# Interface substitutions in a minibinder against human Hikeshi

Target, human protein Hikeshi (HIKESHI): MFGCLVAGRLVQTAAQQVAEDKFVFDLPDYESINHVVVFMLGTIPFPEGMGGSVYFSYPDSNGMPVWQLLGFVTNGKPSAIFKISGLKSGEGSQHPFGAMNIVRTPSVAQIGISVELLDSMAQQTPVGNAAVSSVDSFTQFTQKMLDNFYNFASSFAVSQAQMTPSPSEMFIPANVVLKWYENFQRRLAQNPLFW

Starting design, a 97-residue minibinder: SDRYELIYKAKLAARWLRLALEIARQGNTEHAKYAIEFAIRLLRHIEELATTPEEEEIVEQAIEAAQEALQLLEQGKPDEVEEILQEAIELLEELIQ

Backbone model:
């Protein structure tokens, strides 16, 4: 149902379901993470009148989990970028994740998603500056993702002399990938929120 | 309270079953089953919260209806699926009152 992405890491699409309405992603080496993207995979939508509250958890100085409400994902906003680099140790939000219901490794942070009624979500206040409000931060993250995709796809480019004669094999010309990359960057520079 | 939590979860389960009904009408059996299974997990938790014989009976009937809906989806009987899902939704609405 959900995905979790950190720049420079593989996307996580297999959340641990810790309750009928609660999902968790582990974030090892969380101190190196500045931003996290949480998104809906598109398999099914939320039921009408429901959405997801997104939480970040990190261990405090005693190794105990501190939960902070980052924001929300809904059918109308199926993806969100959250800044976690500036979150303080020791302050928490009210949260639906009981410490007894979630087994965690010390020093590993977590992203928690609680599937709730929209009316219940409307009464909650995210921690300040967790949602990306700066166009520059979103643009930088998106640029890093695009650079990573371009470099990966370009590694499969073959010259005409390396092509096989087999009609069942398909190849992607490198100029097509480059043209897509340049077009996407241009659109993003003109409107960072076009997505 | 257990009563408040029971009503809250019953509202969630009913919303998942309504989504399942809509998806089943579209002919997407796998996504309809996913939504029903989500509702069944909520219903099993509601069963643990039930404190009266009336509550227990309603939850048992709702679980049975949701499980029958899963079987009917596998048999390709969409009209009967809609009827049984609507029955399960009505049972949950009674429980919410």
């Amino acid at each position: 149902m959900f995905g979790c992405l950190v720049a420079g890491r593989l996307v996580q699409t297999a959340a641990q379901q810790v309750a009928e309405d609660k999902f968790v992603f582990d974030l090892p080496d969380y101190e190196s993470i500045n931003h996290v993207v949480v998104f809906m995979l598109g398999t099914i939508p939320f039921p009408e009148g429901m959405g997801g509250s997104v939480y970040f958890s990190y261990p405090d100085s005693n190794g105990m989990p501190v939960w902070q409400l980052l924001g929300f994902v809904t059918n109308g906003k199926p993806s969100a970028i959250f800044k976690i680099s500036g979150l303080k140790s020791g302050e928490g939000s009210q949260h639906p994740f009981g410490a007894m219901n979630i087994v965690r490794t010390p020093s590993v942070a977590q992203i928690g998603i609680s599937v709730e009624l929209l009316d219940s979500m409307a009464q909650q206040t995210p921690v300040g500056n967790a949602a990306v409000s700066s166009v520059d931060s979103f643009t930088q993250f998106t640029q890093k993702m695009l650079d990573n995709f371009y470099n990966f796809a370009s590694s499969f480019a073959v010259s005409q002399a390396q092509m096989t004669p087999s009609p069942s094999e398909m190849f992607i010309p490198a100029n097509v990938v480059l043209k897509w990359y340049e077009n996407f960057q241009r659109r993003l520079a003109q409107n960072p929120l076009f997505w | 309270s257990d009563r408040y939590e029971l009503i809250y979860k019953a509202k969630l389960a009913a919303r998942w079953l309504r989504l399942a009904l809509e998806i089943a009408r579209q002919g997407n059996t796998e996504h309809a089953k996913y939504a029903i299974e989500f509702a069944i997990r909520l219903l099993r938790h509601i069963e643990e919260l039930a404190t009266t014989p009336e509550e227990e009976e309603i939850v048992e009937q709702a679980i049975e209806a949701a499980q029958e809906a899963l079987q009917l989806l596998e048999q390709g009987k969409p009209d009967e699926v809609e009827e049984i899902l609507q029955e399960a939704i009505e049972l949950l609405e009674e429980l919410i009152q």

The site on Hikeshi combined a loop running from Thr43 to Gly49, hydrophobic residues including Met1, Phe23, Met50 and Leu117, and an acidic pair, Glu20 and Asp21. The binder met it with two helices. From helix 1, Tyr8, Leu12, Arg15, Trp16 and Leu19 covered the surface around target Leu117, Met50 and Pro47, while Lys9 paired with target Glu20. From helix 2, His31 and Tyr34 lay against the target loop, and Phe38, Leu42 and His45 gathered around target Glu20.

All structures and outcomes here were computed, and none was measured. Each round was compared with the baseline, the best design up to that point.

## 1. Ile23 to Leu and Tyr34 to Leu

Upon changing Ile23 to Leu and Tyr34 to Leu, the complex was predicted to form more readily. Binder position 23 made no consistent target contact with either side chain, and Leu34 rested on target Ile44 as the tyrosine had. Elsewhere, binder Tyr8 gained a hydrogen bond to the backbone of target Leu117. The binder may have settled a little differently, but neither substitution could be credited alone. Both entered the baseline.

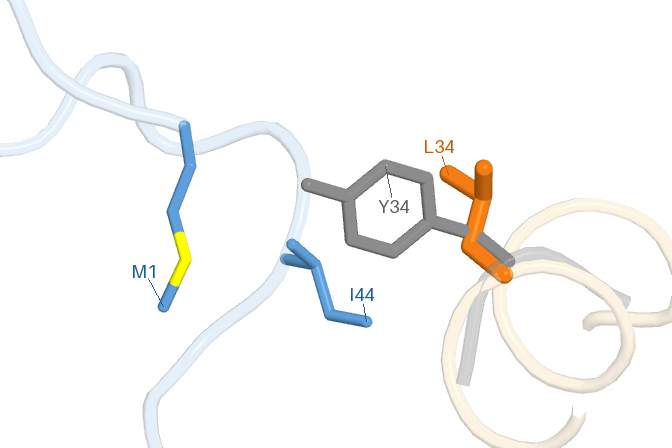
Binder Tyr34 to Leu beside target Met1 and Ile44, with the old side chain gray, the new one orange and target residues blue. Each close-up shows one of several predicted models, with close polar atoms joined by dashes; some don't hold up in repeat predictions, and the text doesn't count them.

## 2. Leu19 to Thr

Next came Leu19 to Thr, which badly hurt predicted binding. The leucine had nestled against Ile44, Pro45 and Pro47 of the target loop, whereas the variant could not be placed reliably. Threonine is shorter, more polar and less suited to a helix, so it probably covered this nonpolar patch poorly. Leu19 was kept.

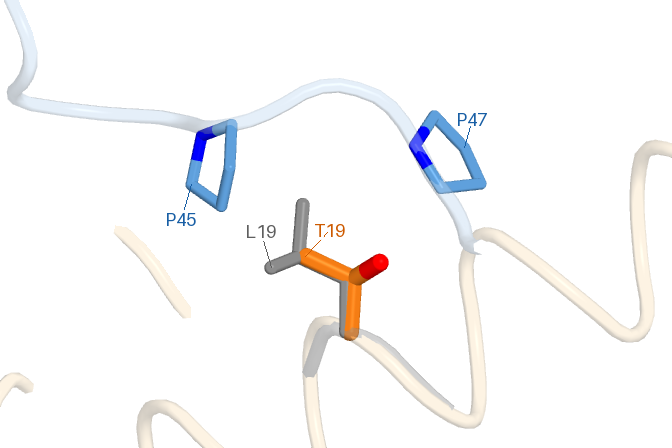
Binder Leu19 to Thr near target Pro45 and Pro47, with the old binder laid onto the new pose.

## 3. Tyr8 to Asp

Introduced into the baseline, Tyr8 to Asp produced a large loss in predicted binding. The tyrosine had lain against target Leu117 and hydrogen-bonded to its backbone. With aspartate, no dependable binding geometry emerged. A short carboxylate presumably could not replace the ring, and its charge may have been unwelcome near target Glu116. The baseline stood.

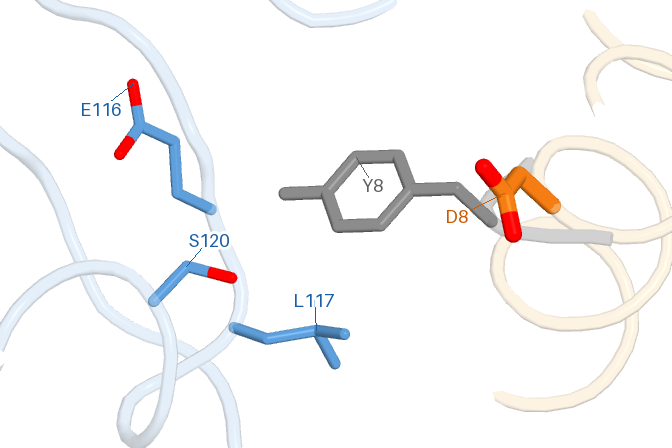
Binder Tyr8 to Asp with target Glu116, Leu117 and Ser120.

## 4. His45 to Asn

Against the baseline, the His45 to Asn variant roughly tied on predicted affinity. Histidine had leaned on target Glu20 and hydrogen-bonded to it, while asparagine only grazed it. Binder Lys9 also lost its salt bridge to that glutamate. New contacts, from binder Tyr8 to target Ser120 and binder Arg15 to target Gly49, may have compensated. The substitution was not carried forward.

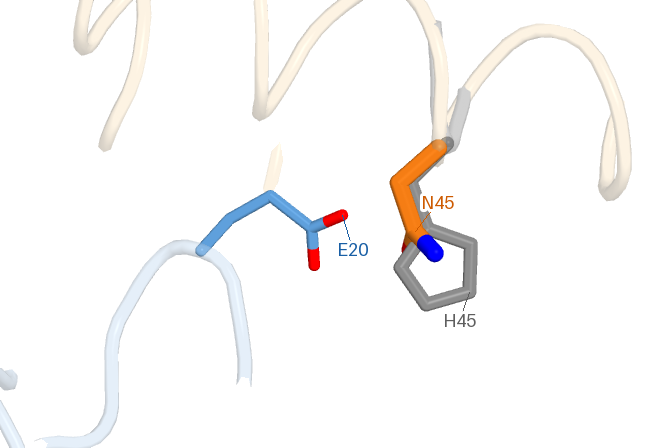
Binder His45 to Asn beside target Glu20.

## 5. Leu42 to Val

For Leu42 to Val, the computed call was far worse. Leucine had sat against target Glu20, and the variant's position on the target was uncertain. Valine is also hydrophobic, so its shorter reach or its β-branching, which helices tolerate less well, was a likelier cause than polarity. Leu42 stayed.

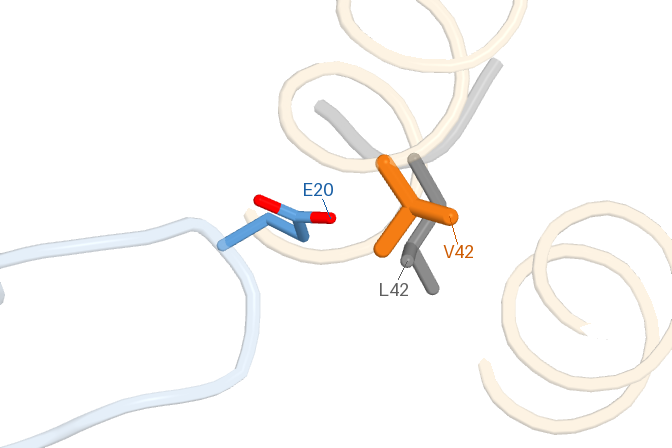
Binder Leu42 to Val beside target Glu20.

## 6. Lys9 to Met

Upon changing Lys9 to Met, the complex was predicted to form far less readily. Lysine had made a salt bridge with target Glu20, and its neutral replacement gave no trustworthy arrangement. That bridge had disappeared in round 4 without a net penalty, so positive charge near the acidic pair may have mattered more than one particular pairing. Lys9 was retained.

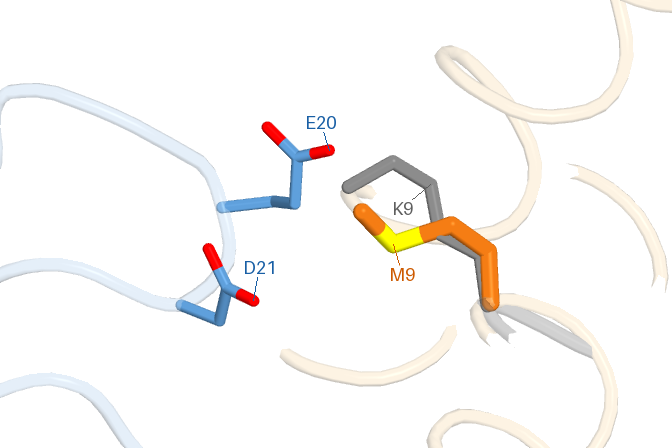
Binder Lys9 to Met near target Glu20 and Asp21, with the old binder superimposed on the new pose.

## 7. His45 to Arg

This round took up His45 to Arg, which greatly helped predicted binding. Arginine lay against target Glu20 without the histidine's hydrogen bond, and binder Tyr8 gained contact with target Ser120. Two like-charge pairs also appeared: binder Glu5 near target Glu20, and binder Lys9 near target Lys22. These contacts did not explain so large a gain, though a long cation plausibly suited the acidic surroundings better than histidine or asparagine. Arg45 joined the baseline.

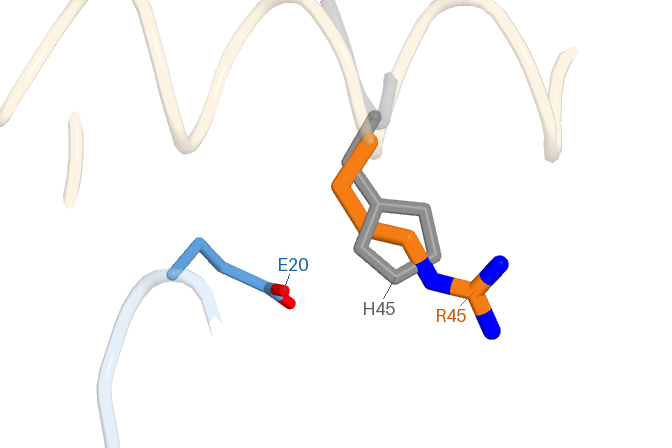
Binder His45 to Arg beside target Glu20.

## 8. Tyr8 to Thr and Ala35 to Phe

Introduced together, Tyr8 to Thr and Ala35 to Phe produced a large loss in predicted binding. Tyr8 had engaged target Leu117 and Ser120, while Ala35 had only brushed target Ile44. The variant could not be positioned with confidence. Losing the tyrosine was a plausible cause, given round 3, but phenylalanine might also have crowded the target loop. Neither substitution was kept.

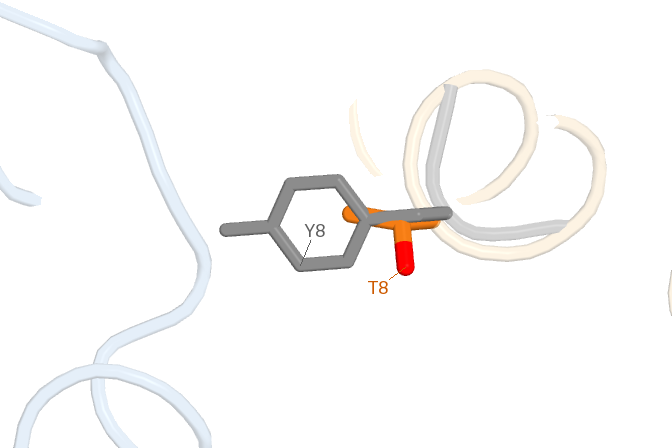
Binder Tyr8 to Thr, with the old binder laid onto the new pose and no target residue close enough to draw.

## 9. Leu34 to Val

Against the baseline, the Leu34 to Val variant came out about even on predicted affinity. Both side chains touched target Ile44, suggesting that a smaller hydrophobic group sufficed here, unlike at binder position 42. The baseline kept Leu34.

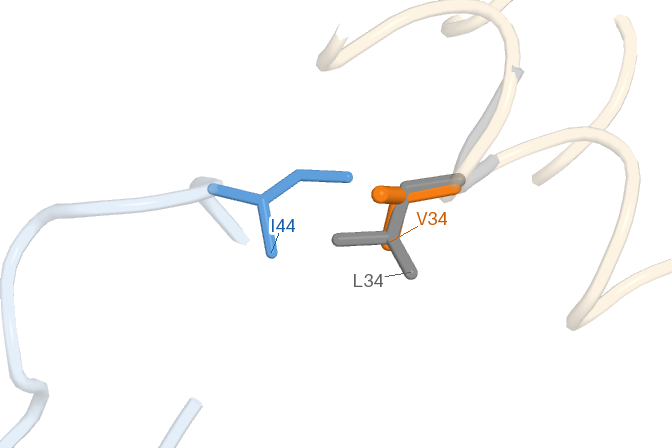
Binder Leu34 to Val beside target Ile44.

## 10. Leu12 to Phe and Leu34 to Ile

For Leu12 to Phe with Leu34 to Ile, the computed call was far worse. Phe12 still contacted target Met50, Glu116 and Leu117, and Ile34 still met target Ile44. However, binder Tyr8 lost its hydrogen bond to the target Leu117 backbone and its contact with target Ser120. Since position 34 had tolerated valine, the likelier explanation was that the rigid ring at position 12 disturbed Tyr8, one helical turn away, although this was not tested separately. The pair was dropped.

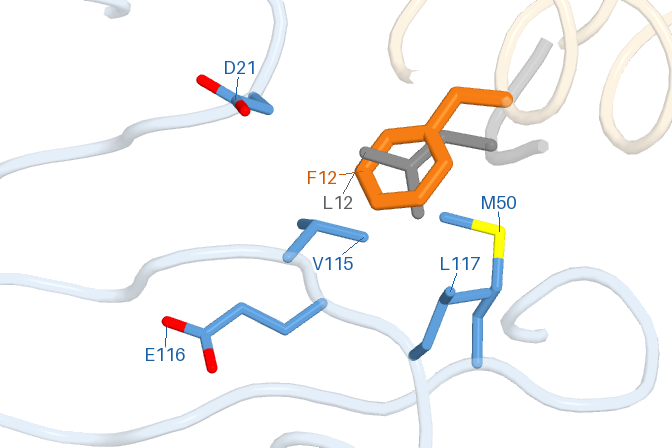
Binder Leu12 to Phe among target Asp21, Met50, Val115, Glu116 and Leu117.

## 11. Leu12 to Met and His31 to Ala

Upon changing Leu12 to Met and His31 to Ala, the modelled complex formed more readily. Met12 kept the leucine's partners, target Met50, Glu116 and Leu117. Ala31 gave up a hydrogen bond to the backbone of target Thr43 and only skimmed that residue and target Ile44. Flexible methionine may have fitted better than leucine or phenylalanine, or alanine may have eased the loop's approach, but the contacts did not settle the matter. Both substitutions entered the baseline.

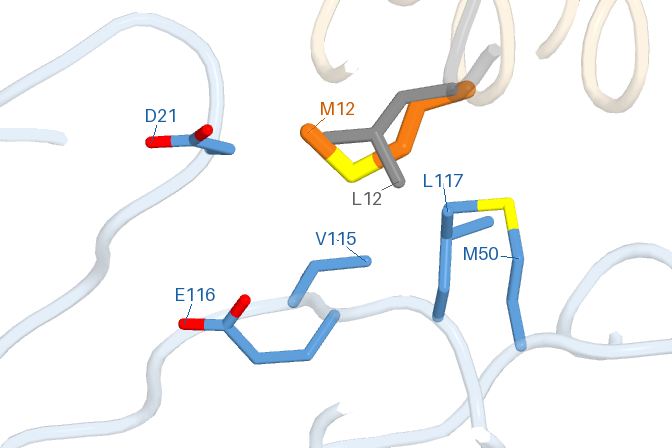
Binder Leu12 to Met among target Asp21, Met50, Val115, Glu116 and Leu117.

## 12. Arg15 to His and Trp16 to Ile

Next came Arg15 to His with Trp16 to Ile, which severely hurt predicted binding. His15 preserved the hydrogen bond to the backbone of target Glu48. Ile16 still touched target Pro47 and Met50, but lacked the tryptophan's reach to target Met1 and Ile44. Among other shifts, binder Tyr8 lost a hydrogen bond to target Glu116, and binder Lys9 its salt bridge to target Glu20. Removing the broad indole ring was a plausible cause, though histidine could have contributed. The baseline was unchanged.

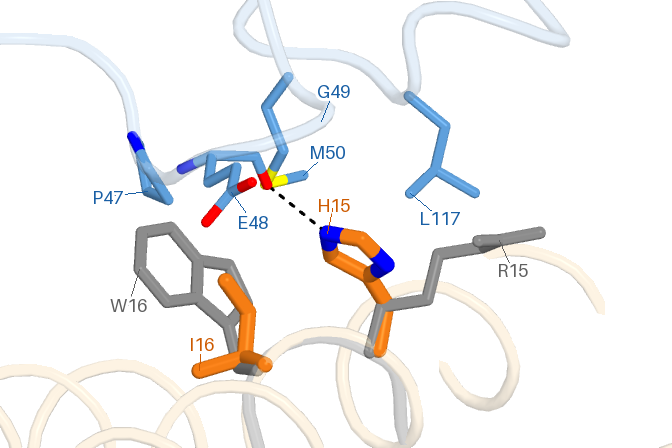
Binder Arg15 to His and Trp16 to Ile near target Pro47, Glu48, Gly49, Met50 and Leu117, with the old binder overlaid on the new pose.

## 13. Arg15 to Lys

Introduced into the baseline, Arg15 to Lys produced essentially no net change in predicted binding. Lysine lacked the hydrogen bond to the target Glu48 backbone but lay along target Pro47, Gly49, Met50 and Leu117. Binder Tyr8 lost its bond to target Glu116, and binder Leu34 its contact with target Ile44. The wider packing may have offset these losses. Arg15 stayed.

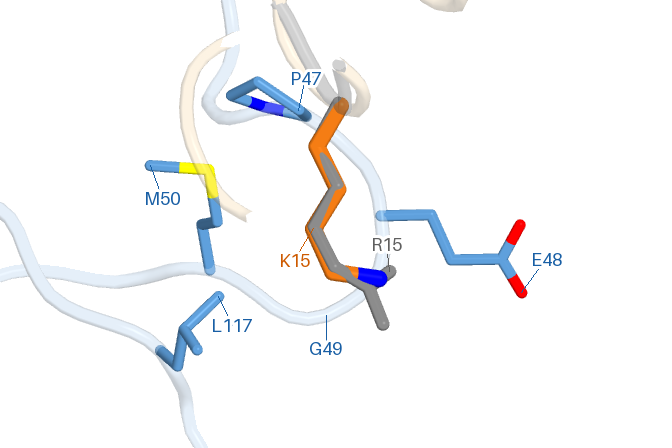
Binder Arg15 to Lys with target Pro47, Glu48, Gly49, Met50 and Leu117.

## 14. Arg15 to Met

Against the baseline, the Arg15 to Met variant roughly tied on predicted affinity. Methionine rested on target Pro47, Met50 and Leu117. The hydrogen bond to target Glu48 was gone, as was the one from binder Tyr8 to target Glu116. Together with round 13, this suggested that a long, flexible chain mattered more here than charge. The substitution was not adopted.

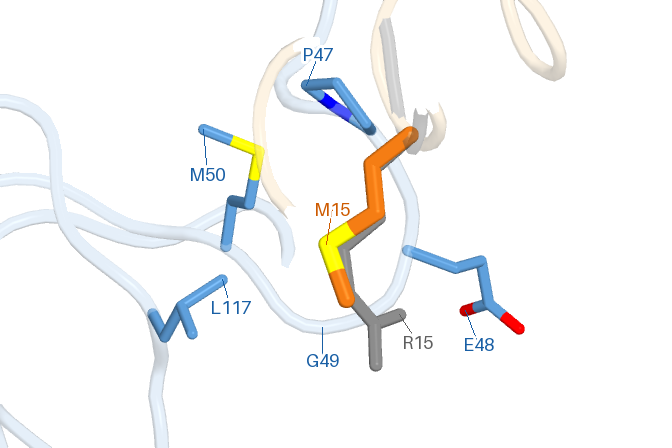
Binder Arg15 to Met with target Pro47, Glu48, Gly49, Met50 and Leu117.

## The final design

The best design overall was the baseline set in round 11: SDRYELIYKAKMAARWLRLALELARQGNTEAAKLAIEFAIRLLRRIEELATTPEEEEIVEQAIEAAQEALQLLEQGKPDEVEEILQEAIELLEELIQ

It carried Leu12 to Met, Ile23 to Leu, His31 to Ala, Tyr34 to Leu and His45 to Arg. Its predicted binding ranked far above that of the start, and its interface was modelled with confidence.

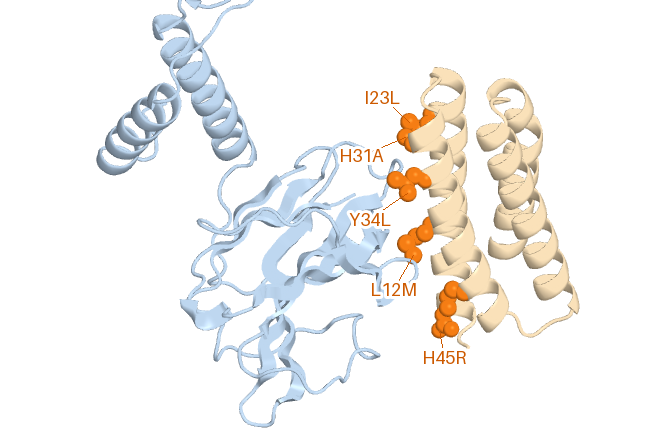
The final complex, with Hikeshi pale blue, the binder pale orange and side chains that differ from the start as orange spheres.

## What Hikeshi wants from a binder

The predictions favored a broad, largely nonpolar face on binder helix 1. Tyr8 packed against and hydrogen-bonded to the target's Glu116–Leu117 segment, and Met12 lay against target Met50 and Leu117. Trp16 and Leu19 covered target Ile44 and Pro47, although positions 12 and 16 were changed only in pairs. Around target Glu20 and Asp21, the predictions favored positive binder residues, Lys9 and Arg45, alongside Leu42. Binder Phe38 and Arg41 also contacted the target in the final model but were never varied.

There was more latitude at binder position 15, where arginine, lysine and methionine fared alike, and at position 34, which accepted leucine or valine. The hydrogen bonds from binder His31 and His45 appeared dispensable. The predictions argued against short polar residues at binder positions 8 and 19, a neutral replacement at 9 and valine at 42. Less certainly, they disfavored an aromatic ring at 12 and a smaller side chain at 16.